User: A tyrosine on one helix of my target, a PadR-family DNA-binding transcriptional regulator from Cytophagales, lies amid a site of aromatic and charged residues. How does my minibinder meet it?

Target sequence: MYIRFMNSTELLKGTLTTILLKLLDENGKMYGYELTQKVKELSDNKILIKEGSLYPALHKLLSDGLVEVETVNVGKRIRKYYSITKQGQERKIALYNELSEFIKTIQHIVFPHQKASFL

Starting binder: SKLEKEIEKELKEIKKILKELEKKAGKKYKDEVFEYRMDYSEDVMDYELAKKNGKEESMKELLKYLKSFKKALKELLKKVEKEN

The predicted pose of the binder on its target:
């Protein structure tokens, strides 16, 4: 039996913006709660992105022009929906390649005798 | 500044209400309360960015929104306490 725990914020930090761009590209505009629920669903309840990690990552993507935000009135509340920009779609592809190369590098360092490629 | 202190007061009060809701709401309201916690965390970040960048008009709009948000949270807390 194998058990995977992805509760470490350090492991998540390196991939969070890539995950967010993927979700926004695939699902259209989403707000913060939806993003956390989608990651939880896709990870079989193993990953819960905490608000202290989520919103700094969204702000970085917004500042870099990779996502944009729309403010919507929902009853008495204001809700912000995030969506991927064209620049974000292009950056997503580059981030996939960077992540793939990083994983290969870490695999070689940590498991130097393992022959199989997972990517 | 006076505007910054007023916003910070509202955020502190909202956080307190959210802590009470998280303690008292039970399964019926759990997802709704968590959604509001996420909204609160976004508001905190919006404030810190507006403060850093000197965006006074954004802070004024945020203050109006926070007062409305606080009112909605107080109404929910009353409902939760009545049902308990």
């Amino acid at each position: 039996m194998y058990i995977r725990f992805m509760n470490s914020t350090e492991l998540l930090k390196g991939t969070l913006t890539t995950i967010l761009l993927k979700l926004l590209d695939e699902n259209g505009k989403m707000y913060g709660y939806e993003l956390t629920q989608k990651v939880k669903e896709l990870s079989d309840n193993k990953i819960l992105i905490k608000e202290g990690s989520l919103y700094p990552a969204l702000h970085k993507l917004l500042s870099d022009g990779l996502v944009e935000v729309e403010t919507v009135n929902v009853g008495k509340r204001i809700r912000k929906y995030y969506s991927i920009t064209k620049q974000g779609q292009e950056r997503k592809i580059a981030l996939y390649n960077e992540l793939s190369e990083f994983i290969k590098t870490i695999q070689h360092i940590v498991f130097p005798h393992q022959k199989a490629s997972f990517l | 500044s006076k505007l910054e202190k007023e916003i910070e007061k509202e955020l502190k009060e909202i956080k307190k209400i959210l802590k009470e809701l998280e303690k008292k709401a039970g399964k019926k309201y759990k997802d709704e309360v968590f959604e509001y916690r996420m909204d609160y965390s976004e508001d905190v970040m919006d404030y810190e960015l507006a403060k850093k960048n000197g965006k006074e008009e954004s802070m004024k709009e945020l203050l109006k929104y926070l007062k409305s948000f606080k009112k909605a949270l107080k109404e929910l807390l009353k409902k939760v306490e009545k049902e308990n």

Expert: All structures and binding outcomes here are computed, not measured. That tyrosine, target Y55, meets M38, S41, E42 and M45 on the binder's second helix. The same helix reaches target Y31, Y33 and H59, and sets acidic side chains against target R77, R79 and K80. The binder's third helix lies by target K76, R77 and I78.

User: What happens if I mutate the binder with E35L+Y36R+E42D+M45I?

Expert: Binder E35 lies against target Y31 and Y33, hydrogen-bonds to the former and forms a salt bridge with R79. Binder Y36 touches target R77, E42 meets target Y55, K80 and Y82, and M45 covers target Y55, P56 and H59. The variant is predicted to bind far worse. It has no reliable pose, and no single mutation can be blamed.

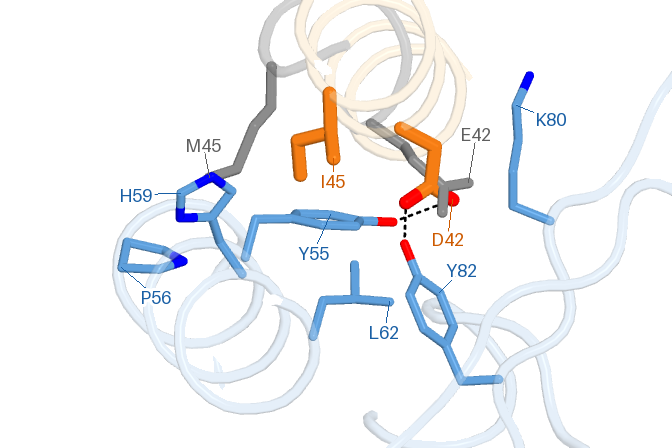
E42D+M45I near target Y55, H59 and K80, with old side chains gray, new ones orange and target residues blue. Each close-up shows one of several predicted models, with close polar atoms joined by dashes; the description keeps to bonds found in a majority of the models.

User: And E35D+S41R+L49F+Y65F?

Expert: Besides E35, this changes S41, which touches target E51 and Y55; L49, on target H59; and Y65, against target R77 and I78. Predicted affinity falls steeply, and the binder's placement becomes uncertain. Aspartate may be too short or arginine too bulky, but this step cannot separate them.

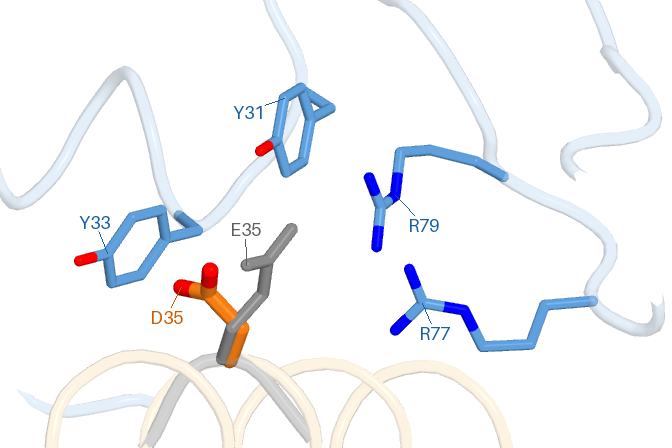
E35D, overlaid on the earlier pose, beside target Y31, Y33, R77 and R79.

User: What about D31L alone?

Expert: Binder D31, on the second helix, only grazes target Y33. Leucine is predicted to be very damaging, with no dependable pose. So faint a contact does not explain the loss.

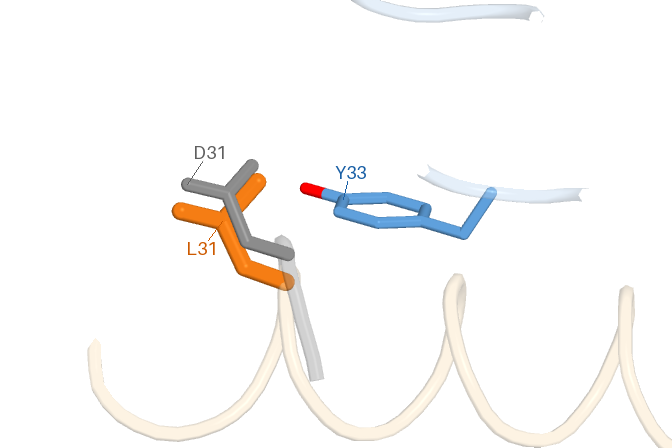
D31L next to target Y33.

User: How does E35W fare?

Expert: This replaces just the glutamate that engages target Y31, Y33 and R79. It comes out far behind in the prediction, without a settled placement. Tryptophan is bulky and cannot form a salt bridge, so the glutamate's charge and fit probably both matter.

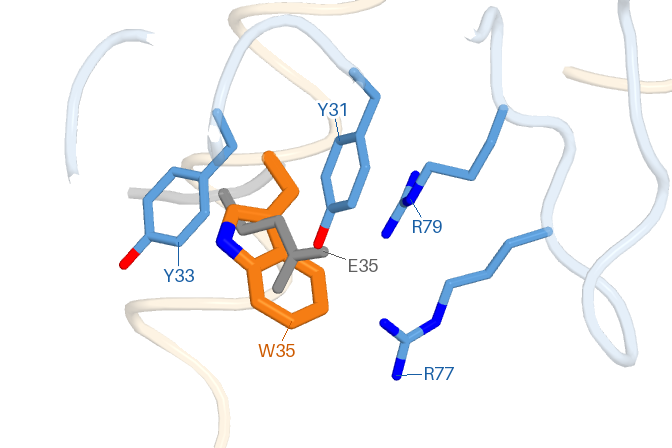
E35W among target Y31, Y33, R77 and R79.

User: And E42S?

Expert: Binder E42 rests on target Y55 and K80 and hydrogen-bonds to Y82. Serine is predicted to be harmful. Its contacts are uncertain, but it is probably too short to span those partners.

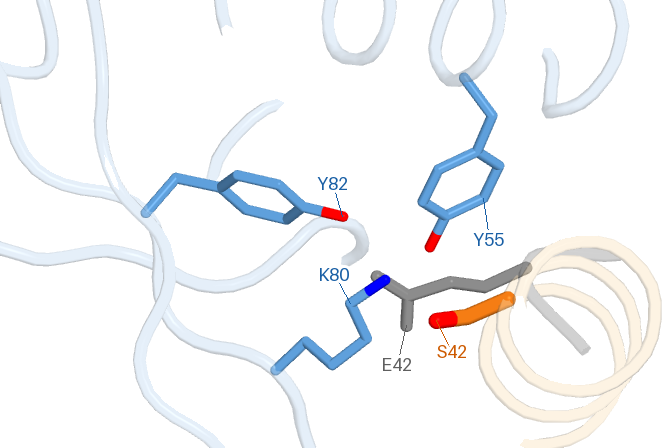
E42S with target Y55, K80 and Y82.

User: What does D31A+E42L+D46A+F69H do?

Expert: Along with D31 and E42, it replaces D46, salt-bridged to target K80, and third-helix F69, which has no consistent target contact. Predicted affinity drops sharply, and no trustworthy pose emerges. Removing both acids near target K80 is a plausible cause, though the other mutations may contribute.

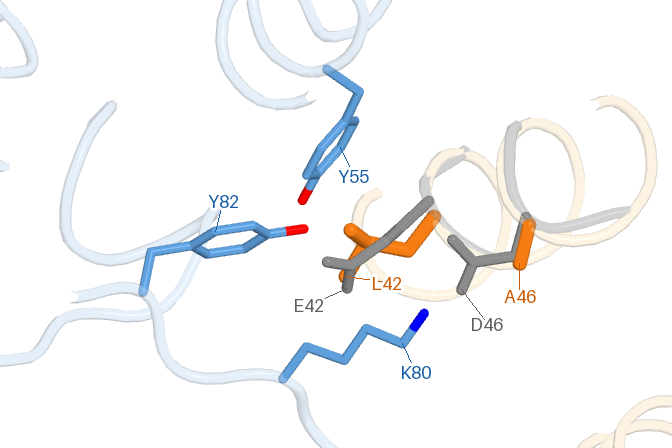
E42L+D46A, overlaid on the earlier pose, near target Y55, K80 and Y82.

User: How about E35Y+R37N+S41Y+M45F?

Expert: Binder E35 holds target Y31, Y33 and R79, while R37 brushes target E51. Binder S41 meets target E51 and Y55, and M45 covers target Y55, P56 and H59. The combination is predicted to bind much worse and cannot be placed reliably. Losing the acid at 35 may be enough, given E35W, so this says little about the rest.

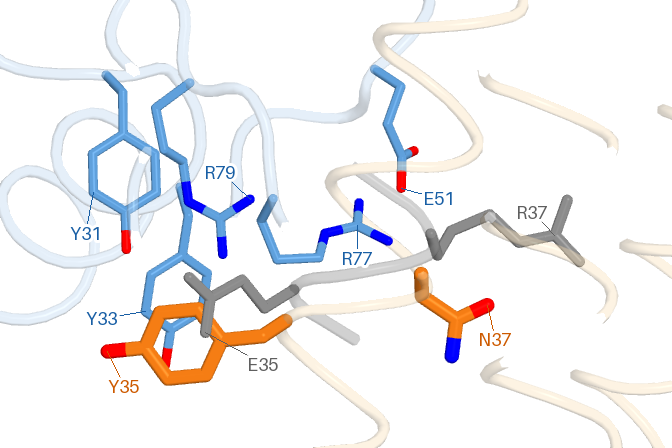
E35Y+R37N beside target Y31, Y33, E51 and R79.

User: And F34Y+E35T+D39E+E42H?

Expert: Binder F34 leans on target Y33, and D39 pairs with target R77 and R79; E35 and E42 have the partners already described. This set lands far behind in the prediction, with its pose unresolved. A likely reason is that it removes both glutamates whose individual replacement is costly.

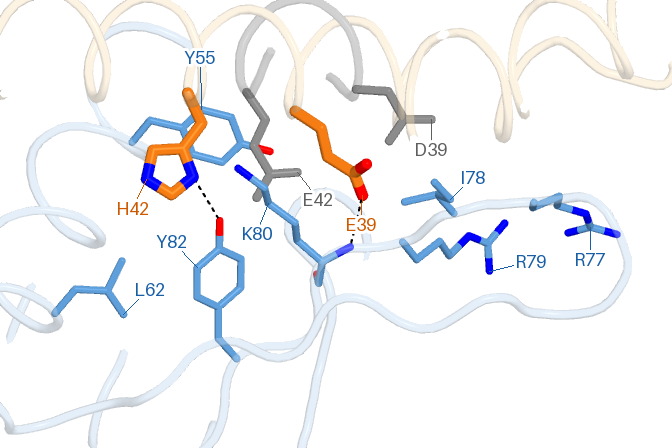
E42H+D39E near target Y55, R77, R79, K80 and Y82.

User: What about K78E?

Expert: Binder K78, on the third helix, makes no lasting contact with the target. The charge reversal is predicted to be tolerated, leaving things about level. The new glutamate also stays clear, and a salt bridge appearing between binder E75 and target K76 brings no evident gain. The starting design remains the current lead.

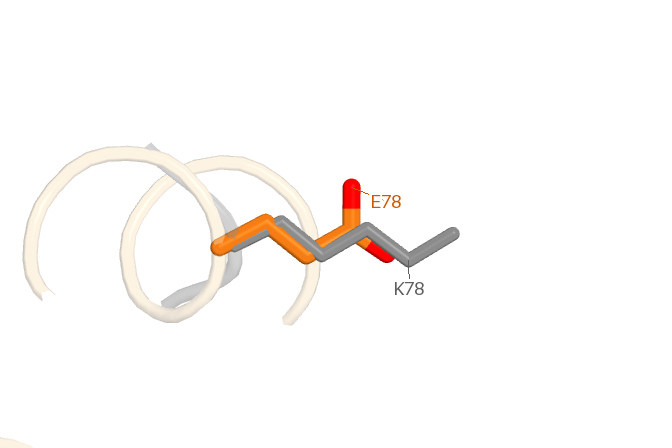
K78E, with no target residue close enough to draw.

User: And M45F by itself?

Expert: The methionine lies across target Y55, P56 and H59. With phenylalanine, predicted affinity rises, and this becomes the current lead. The ring keeps the same partners, and its flat, rigid face probably suits their rings better than a flexible chain. Elsewhere, binder E75 pairs with target K76, while binder M38 leaves target T36 and S41 leaves target Y55. The earlier group containing M45F evidently masks its benefit.

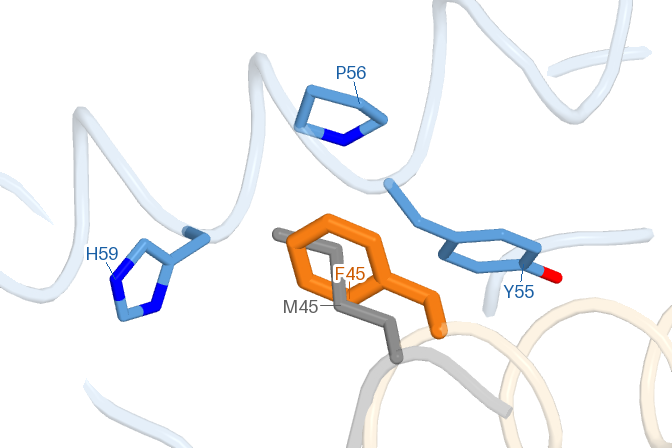
M45F against target Y55, P56 and H59.

User: What does D39E+D46Y do on that background?

Expert: In the current lead, binder D39 pairs with target R79, and D46 with target K80. The variant is predicted to bind worse. Binder E39 switches to target R77, while Y46 lies on target K80 and hydrogen-bonds to Y82. Binder E35 gains a salt bridge to target R77 but loses packing against R79, and M38 shifts from target Y33 to T36. Either mutation could be responsible.

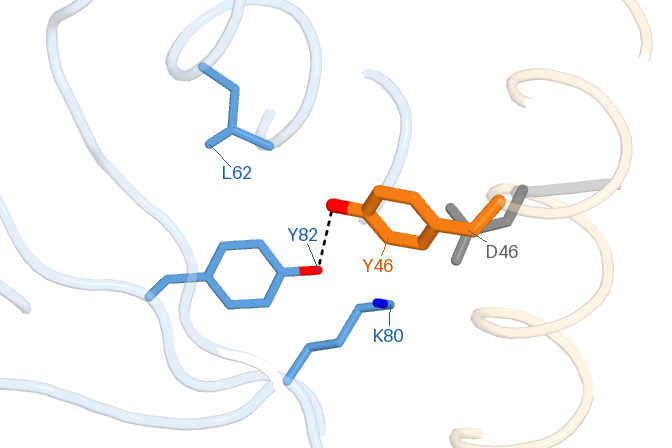
D46Y beside target L62, K80 and Y82.

User: Then D46Y alone?

Expert: This removes the aspartate paired with target K80, and it comes out behind in the prediction. Tyrosine again reaches target K80 and Y82, but hydrogen bonds vanish from binder Y36 to target R77 and from binder Y65 to the target I78 backbone. The ring's contacts apparently do not make up for these and the lost charge pair.

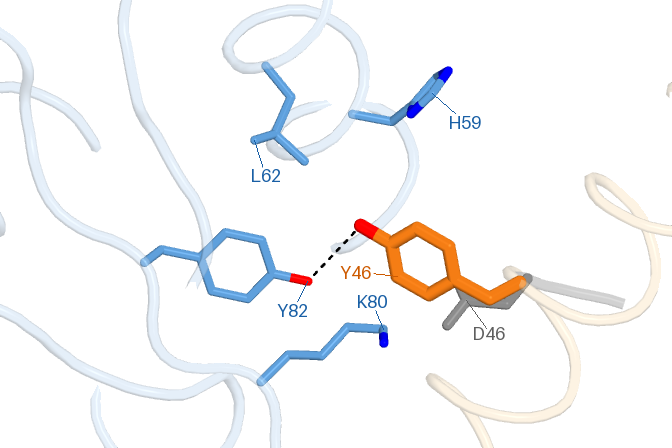
D46Y with target H59, L62, K80 and Y82.

User: How does M38Y+F45P+S68N+E75D compare?

Expert: Binder M38 touches target Y33 and Y55, and F45 covers target Y55, P56 and H59. Binder S68 hydrogen-bonds to the backbone of target K76, whose charge E75 pairs with. The set is predicted to be very harmful. Binder Y38 spreads further, reaching target T36, I49, K50, E51 and L54, and D75 keeps the salt bridge. However, P45 retains only target H59, binder L49 loses that histidine, and N68 hardly reaches target K76. Proline, which tends to disrupt helices, is the likeliest culprit, though it is not isolated.

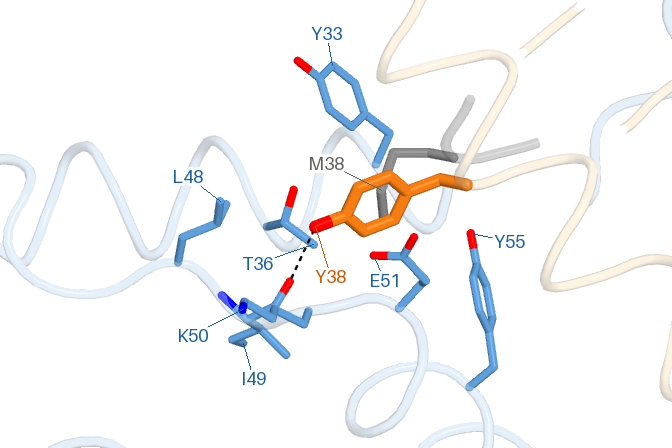
M38Y among target Y33, T36, I49, K50, E51 and Y55.

User: And D39E on its own?

Expert: Binder D39 forms a salt bridge with target R79. Lengthening it is predicted to be damaging, so the M45F design stays the current lead. Binder E39 and E35 now both pair with target R77, E35 loses packing on target R79, and the hydrogen bonds from binder Y36 and Y65 disappear. The extra reach seems to unsettle the network among these neighbours.

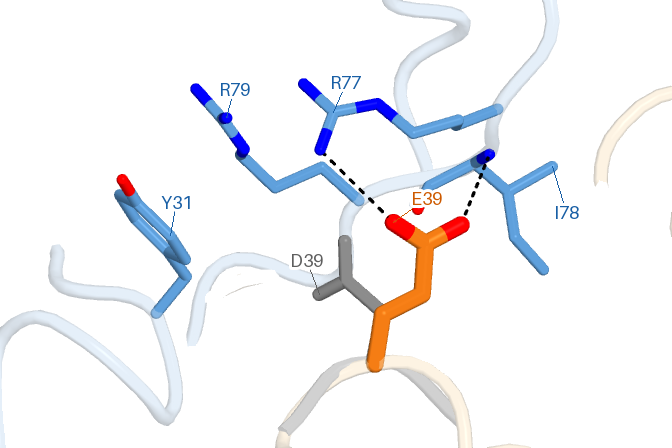
D39E near target Y31, R77, I78 and R79.

User: What about F34E+Y36I+D39E+S41A?

Expert: Binder F34 sits on target Y33, Y36 lies against and hydrogen-bonds to target R77, D39 pairs with target R79, and S41 touches target E51. Together the mutations are predicted to be advantageous, and all join the current lead. Binder E34 and A41 keep the old partners, I36 only skims target R77, and E39 pairs with that arginine, which binder A72 now touches too. Perhaps removing the tyrosine lets target R77 settle against the longer acid, and alanine may steady the helix. No mutation earns individual credit, but the effect of D39E may depend on its neighbours.

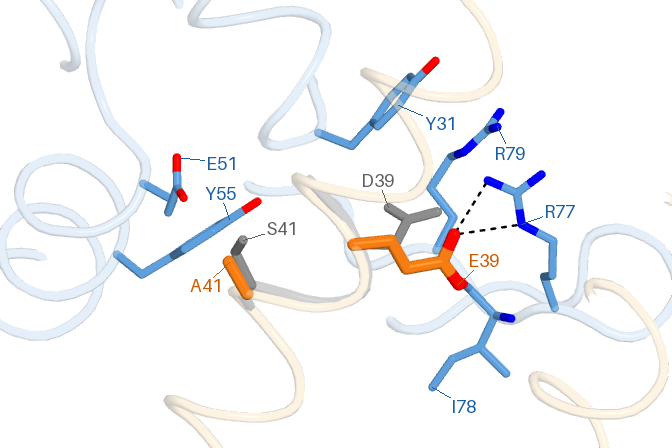
D39E+S41A with target E51, Y55, R77 and R79.

User: And E4V+L66A?

Expert: Neither binder E4, on the first helix, nor L66, on the third, steadily touches the target. The pair is predicted to bind better and is carried forward. The new residues make no steady target contact either, so the interface does not explain the gain.

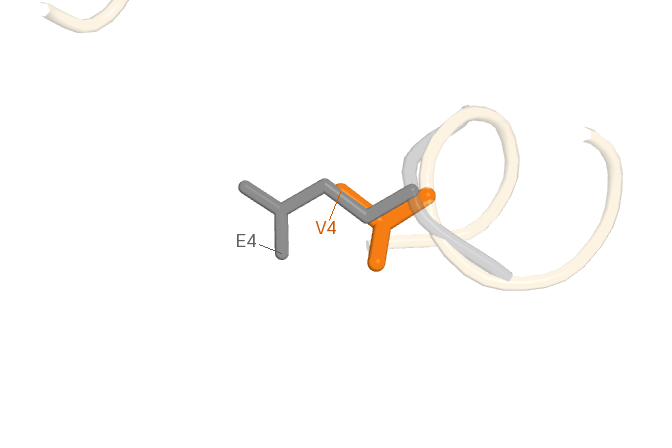
E4V, with no target residue near enough to show.

User: Which design is best overall, and what does this target want?

Expert: The best carries E4V+F34E+Y36I+D39E+S41A+M45F+L66A. It is predicted to bind far better than the start, with a confidently modelled interface.

Its sequence: SKLVKEIEKELKEIKKILKELEKKAGKKYKDEVEEIRMEYAEDVFDYELAKKNGKEESMKELLKYAKSFKKALKELLKKVEKEN

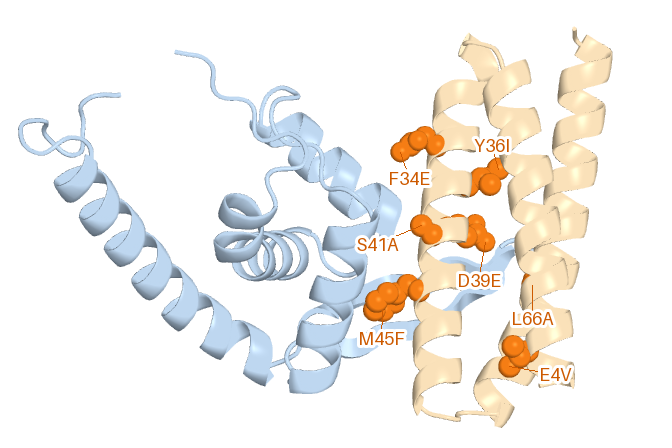
The whole final complex, target pale blue and binder pale orange, with side chains that differ from the start as orange spheres.

The predictions favor a second helix that combines packing around target Y55 with acids facing the target's basic strand. On the binder, that means phenylalanine at 45 for target Y55, P56 and H59, glutamate at 35 for target Y31, Y33 and R79, glutamate at 42 for target Y55, K80 and Y82, and aspartate at 46 for target K80. Binder M38 and L49 add nonpolar packing, and S68 and E75 hold target K76, though none of these is varied alone.

Glutamate at binder 39 is favored only in company with F34E+Y36I+S41A. The predictions argue against replacing the acids at 35, 42 and 46, against leucine at binder 31, and probably against proline within the contact helix.